# A Helical Minibinder Against a Streptococcal PTS IIA Protein

The surface covered by this binder combined a hydrophobic patch, formed by a helix, a strand and neighbouring loops, with a border of charged and polar side chains. It belonged to a PRD domain/PTS system IIA domain-containing protein from Streptococcus merionis.

Target sequence: MRFRSSSQKNFPIYYPMLNQHFNSKEDLLVETSKKLEDEGFVTNKFSESLLERERLGSTEFPLGVAIPHGKPSFVNKTFVAVITLITKIKWYESFVDTIFLVGIAKKDMEWTREIVSNIYRFINDKEELKKLKNKKSNKEVVKILYGKN

Starting binder, 94 residues: DDEIDRMIDFVIEMLKRIFKFIMKNDDDEAEDFFWVLFMLIIALLALKKNRNSGNSKEFRELMRKLVKLLRRLIKLMKRFAKKDDDDKKKKKKD

Here is the predicted structure of the unmutated complex.
């Protein structure tokens, strides 16, 4: 009936986590990684790889956005966790309230440009970011991320 | 416009080739190329978007991060070229 057997899949998997509260960047990265691990997206080594990446240089961007990313070898299913915060947290030198936490599996690395390009829509444009942050449901957020109204 | 897209595709293809080469050595440093690739794509997209607006502060900060990562990429490429030479010398038989 509702069969959408096309070669076009819902890729990457967007994992919305709206209106969250975390005390720190590290808590956010570790707790989110654990949730993703429990759902089969990453291994238990993914969280430390996120922390290692942050030590090399900040993943913060203008408009209160951060884009943490971990090692591909610890990703089982390619995803972007989209986290909005009730209260901003300090990331490196600035405060963020929107996090795009990225995991790209080794087999999917050829899609890095497309995944990053889609996230970039929201980190370079106040109006696009506002549209994302104004959505009240996971379903609406996912629709915007796939480029649907 | 198309030139920036071609540059992005070229950099991605170059990094894929380097990544394949490095993965033959099963080297943990190969995944550092992913981090450089990730940030390079963001910087190139920022360049495309800000071409008409000039030099925004946000774009300059991204370019500074990118320059650091590109320098790291160059050092990694030189180290892997050196390791490949060393591996060939190890084939001079025991």

The binder laid its second helix across target F61, I67, H69 and V116. Its first helix met target M109 and R113, and its third reached target L56 through P62. All structures and binding outcomes described here were computed rather than measured. Each candidate was made from, and compared with, the best design so far, called the incumbent.

## 1. F34M and R72K

The binder received F34M and R72K, and predicted binding declined. F34 had rested against target P72, I104 and M109, and R72 against target L56. The candidate could not be placed reliably, so contacts offered no way to apportion the loss.

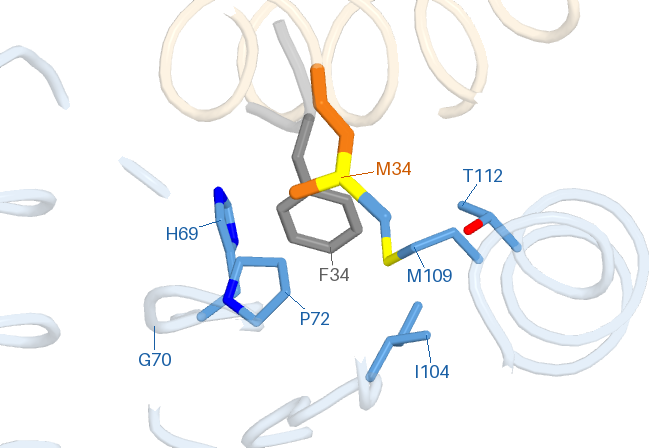
F34M near target P72, I104 and M109, with the old side chain gray, the new one orange and target residues blue. Each close-up shows one of several predicted models, with close polar atoms joined by dashes; the text counts only contacts that most of the models share.

## 2. R72A

Relative to the incumbent, R72A made the predicted interaction neither stronger nor weaker. Alanine gave up the contact with target L56, suggesting that the arginine had contributed little there. The starting design remained the incumbent.

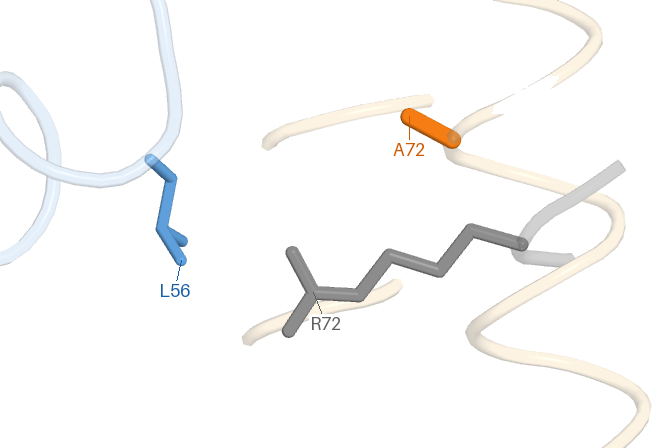
R72A beside target L56.

## 3. I42F

The computed outcome for I42F was a gain. Isoleucine had touched target F61, I67 and V116; phenylalanine kept these partners and also reached I119, Y120 and I123. The larger ring probably filled hydrophobic space that isoleucine had left open. I42F was carried forward.

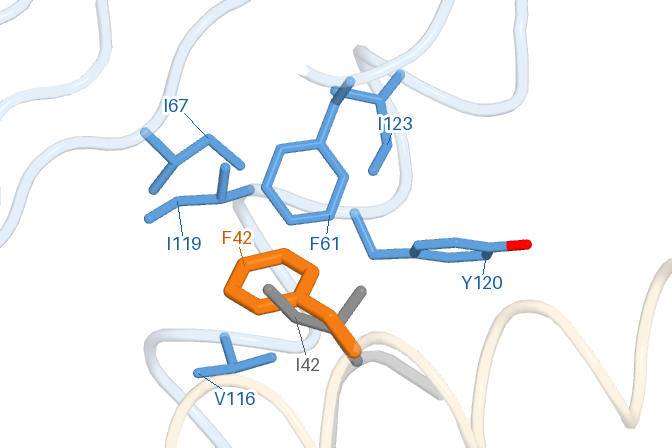
I42F among target F61, I67, V116, I119, Y120 and I123.

## 4. D28N and E31K

D28N and E31K were introduced together, and predicted binding fell steeply. D28 had lacked a steady partner, whereas E31 had lain against target K71 and hydrogen-bonded to the backbone and side chain of target S73. No dependable pose emerged, but lysine cannot accept such bonds and might have been repelled by target K71.

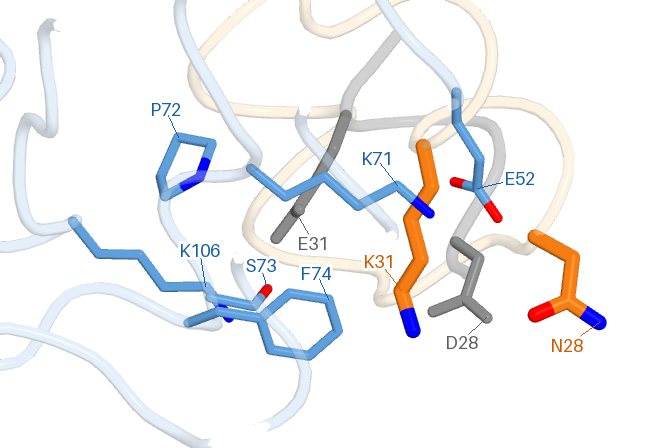
E31K and D28N laid onto the earlier pose, near target K71, S73 and K106.

## 5. D5G and F34L

Compared with the incumbent, D5G with F34L weakened the modelled interaction, leaving the pose uncertain. Glycine could not keep the salt bridge from D5 to target R113, and leucine may have fitted target P72, I104 and M109 less well than the flat ring. Either replacement could have been responsible.

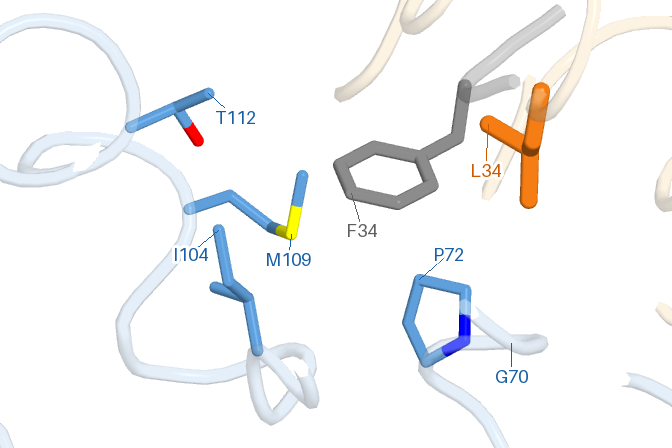
F34L laid onto the earlier pose, near target P72, I104 and M109.

## 6. M39S

For M39S, the predicted outcome was a loss. Methionine had packed against target F61 and H69, while serine hydrogen-bonded to target R53 instead. Nearby packing shifted, with binder F42 losing target F61. The new polar bond apparently did not repay the missing nonpolar bulk.

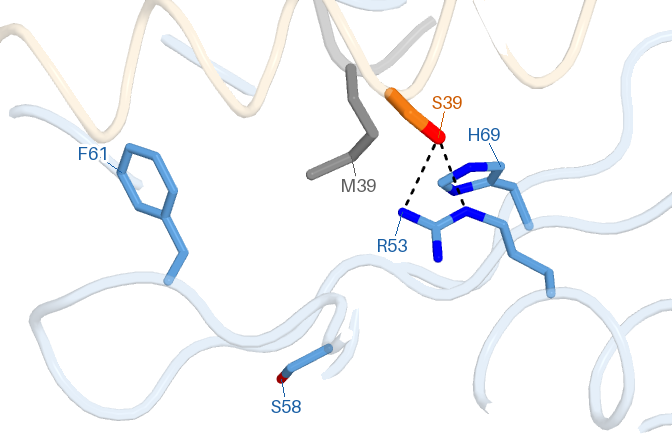
M39S with target R53, S58, F61 and H69.

## 7. M23Q and L45V

The next replacements were M23Q and L45V, and predicted binding improved. Position 23 had no steady target contact before or after. L45 had met target Y120 through packing and a backbone hydrogen bond; valine lay against both V116 and Y120, perhaps a snugger fit. Binder D32 also gained a salt bridge to target K71. Neither replacement was tested alone, and both were kept.

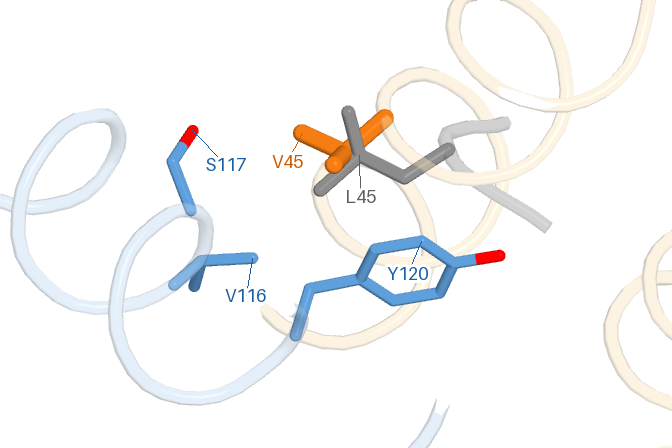
L45V beside target V116, S117 and Y120.

## 8. W35K, K65N and L69W

Relative to the incumbent, W35K, K65N and L69W made the predicted interaction weaker. W35 had spanned target E52, R53, L56, H69 and K71. Lysine paired with E52, but lost H69 and brought positive charge near K71. N65 dropped a hydrogen bond to the target E60 backbone, and W69 only grazed target R53, where leucine had engaged R53 and L56. Any of these changes could have contributed.

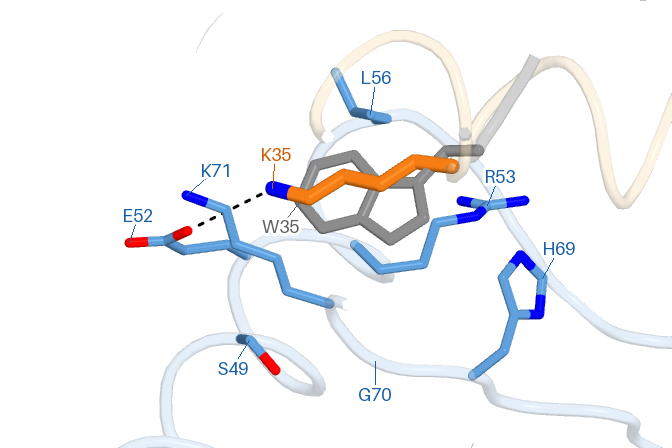
W35K among target E52, R53, L56, H69 and K71.

## 9. E31V and E58D

Against the incumbent, the computed result for E31V with E58D was a large loss, and no reliable pose was found. Valine had no side-chain oxygen to bond with target S73. The shorter D58 might also have fallen short of target P62 and Y120, which glutamate had reached.

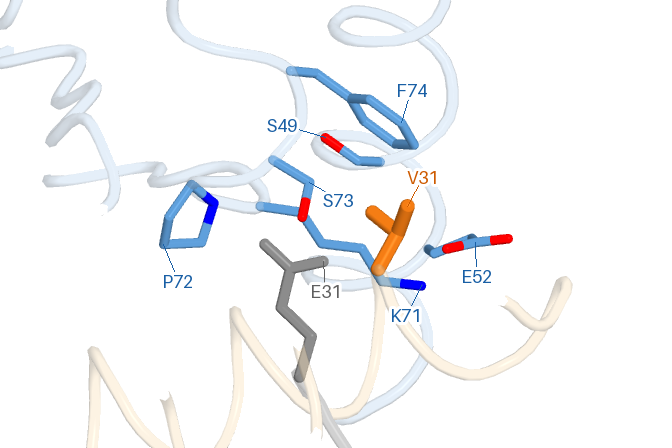
E31V laid onto the earlier pose, near target K71, P72 and S73.

## 10. E31K and F38M

The binder was given E31K and F38M, and expected binding declined sharply, with no trustworthy pose. The candidate lacked both the carboxylate facing target S73 and the ring that had met target H69, V102, I104, T112 and V116. Since E31K had already accompanied a steep decline, the cost of F38M remained unknown.

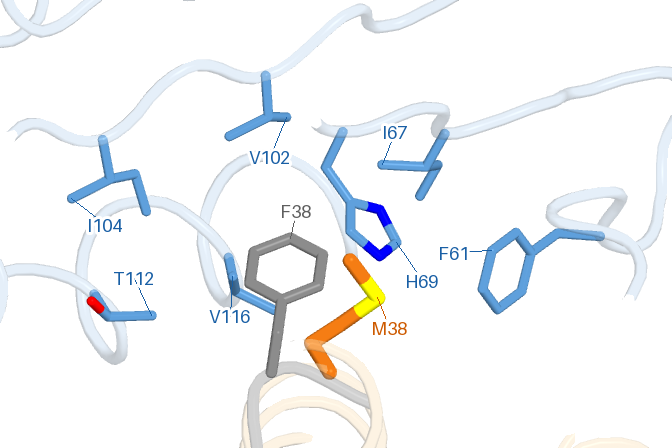
F38M among target H69, V102, I104, T112 and V116.

## 11. D28S and E31M

D28S with E31M made the modelled interaction far weaker than the incumbent's, and the pose was unresolved. D28 had held no lasting target contact, so the likelier cause was methionine, which resembles glutamate in length but could not reproduce its hydrogen bonds to target S73.

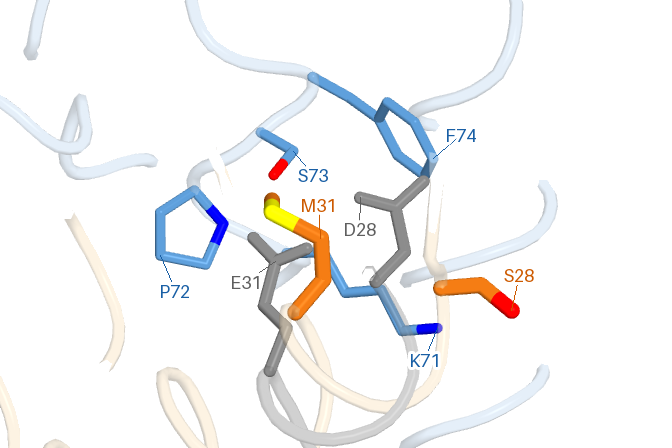
E31M and D28S laid onto the earlier pose, near target K71, P72, S73 and F74.

## 12. K16F, E31D and E58M

The predicted outcome for K16F, E31D and E58M was a gain. Aspartate preserved the hydrogen bonds to target S73, suggesting that the carboxylate mattered more than chain length. K16 had touched target E110, and phenylalanine added M109 and T112. M58 gave up a hydrogen bond to target Y120 but extended its packing from P62 and Y120 to I123. Binder D27 also formed a salt bridge with target K106. All three replacements were retained, their separate shares unknown.

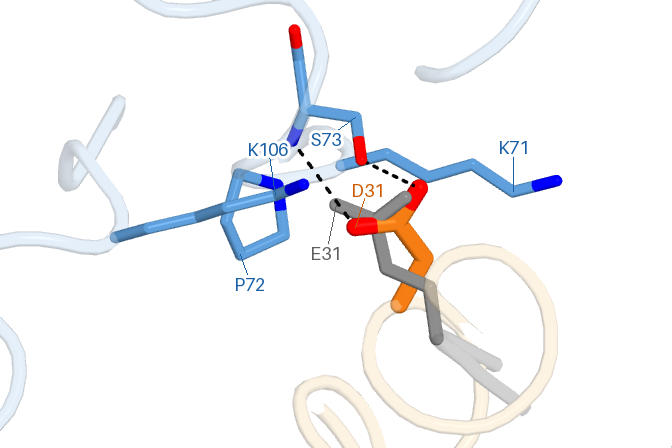
E31D with target K71, P72, S73 and K106.

## 13. F34V, K65S and L73Y

F34V, K65S and L73Y were made together, and predicted binding dropped steeply. Valine kept target P72 but no longer reached I104 or M109. Serine lost the hydrogen bonds from K65 to target S58 and the E60 backbone, and tyrosine lost leucine's contact with target L56. These losses plausibly compounded.

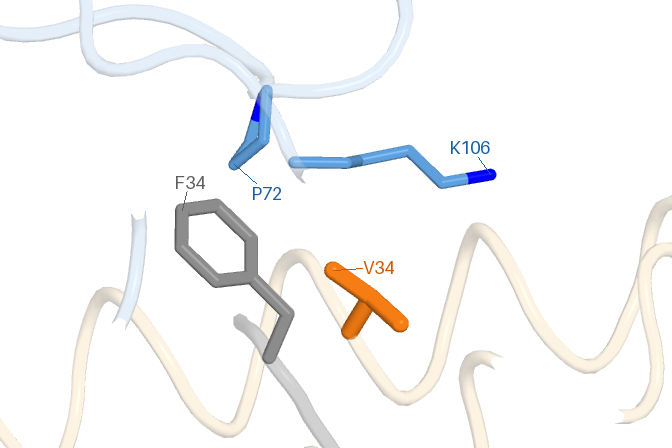
F34V near target P72 and K106, with the old binder laid onto the new pose.

## 14. D26N and L76K

Relative to the incumbent, D26N with L76K strengthened the predicted interaction. Loop position 26 had no steady partner in either form. L76 had only brushed target L56, whereas lysine formed a salt bridge with target E52, which may have outweighed its nearness to the positive target K71. The replacements were adopted together, without separate tests.

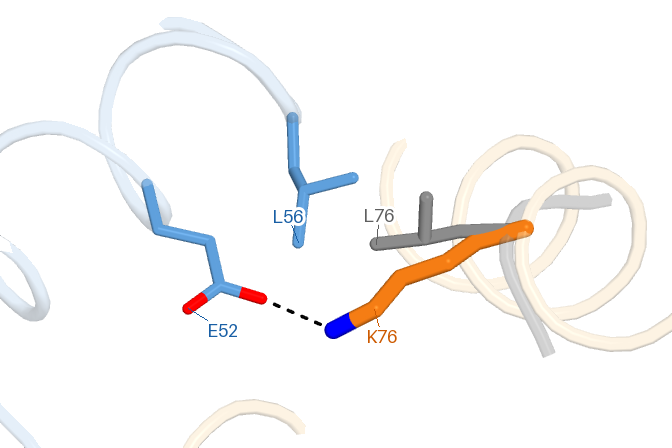
L76K beside target E52 and L56.

## 15. W35Q

For W35Q, the computed outcome against the incumbent was a loss. Glutamine hydrogen-bonded to target R53 and H69 but surrendered tryptophan's packing against E52, L56, H69 and K71. The bridge from binder K76 to target E52 also disappeared. As with lysine here, polar bonds seemed a poor substitute for a broad ring.

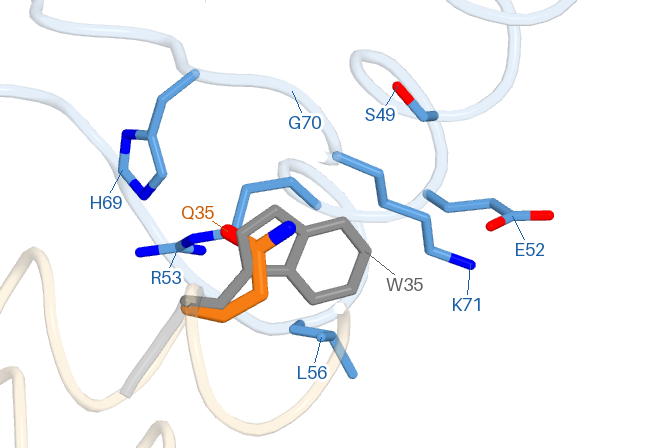
W35Q among target E52, R53, L56, H69 and K71.

## What the target asked of a binder

Candidate 14 was the best design overall, with predicted binding far better than at the start. It carried K16F, M23Q, D26N, E31D, I42F, L45V, E58M and L76K.

Final sequence: DDEIDRMIDFVIEMLFRIFKFIQKNNDDEADDFFWVLFMLIFALVALKKNRNSGNSKMFRELMRKLVKLLRRLIKKMKRFAKKDDDDKKKKKKD

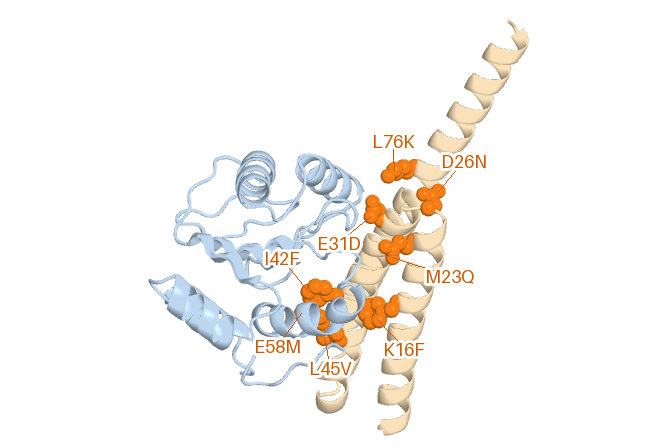
The final complex, with the target pale blue, the binder pale orange and side chains that differ from the start as orange spheres.

The predictions favored large nonpolar side chains along the binder's second helix. The clearest evidence concerned F42, between target F61 and Y120; W35, across target L56, H69 and K71; and M39, against target F61. Binder F34 and F38 extended this core, although neither was replaced alone. At its edge, position 31 appeared to need a carboxylate for target S73.

Combined replacements also supported F16 near target M109, a compact V45 near V116, M58 near P62 and Y120, and K76 opposite E52. The predictions argued against positive or nonpolar residues at binder position 31, against giving up the ring at 34, and against trading the packing at 35 or 39 for smaller polar side chains, even ones that formed new hydrogen bonds.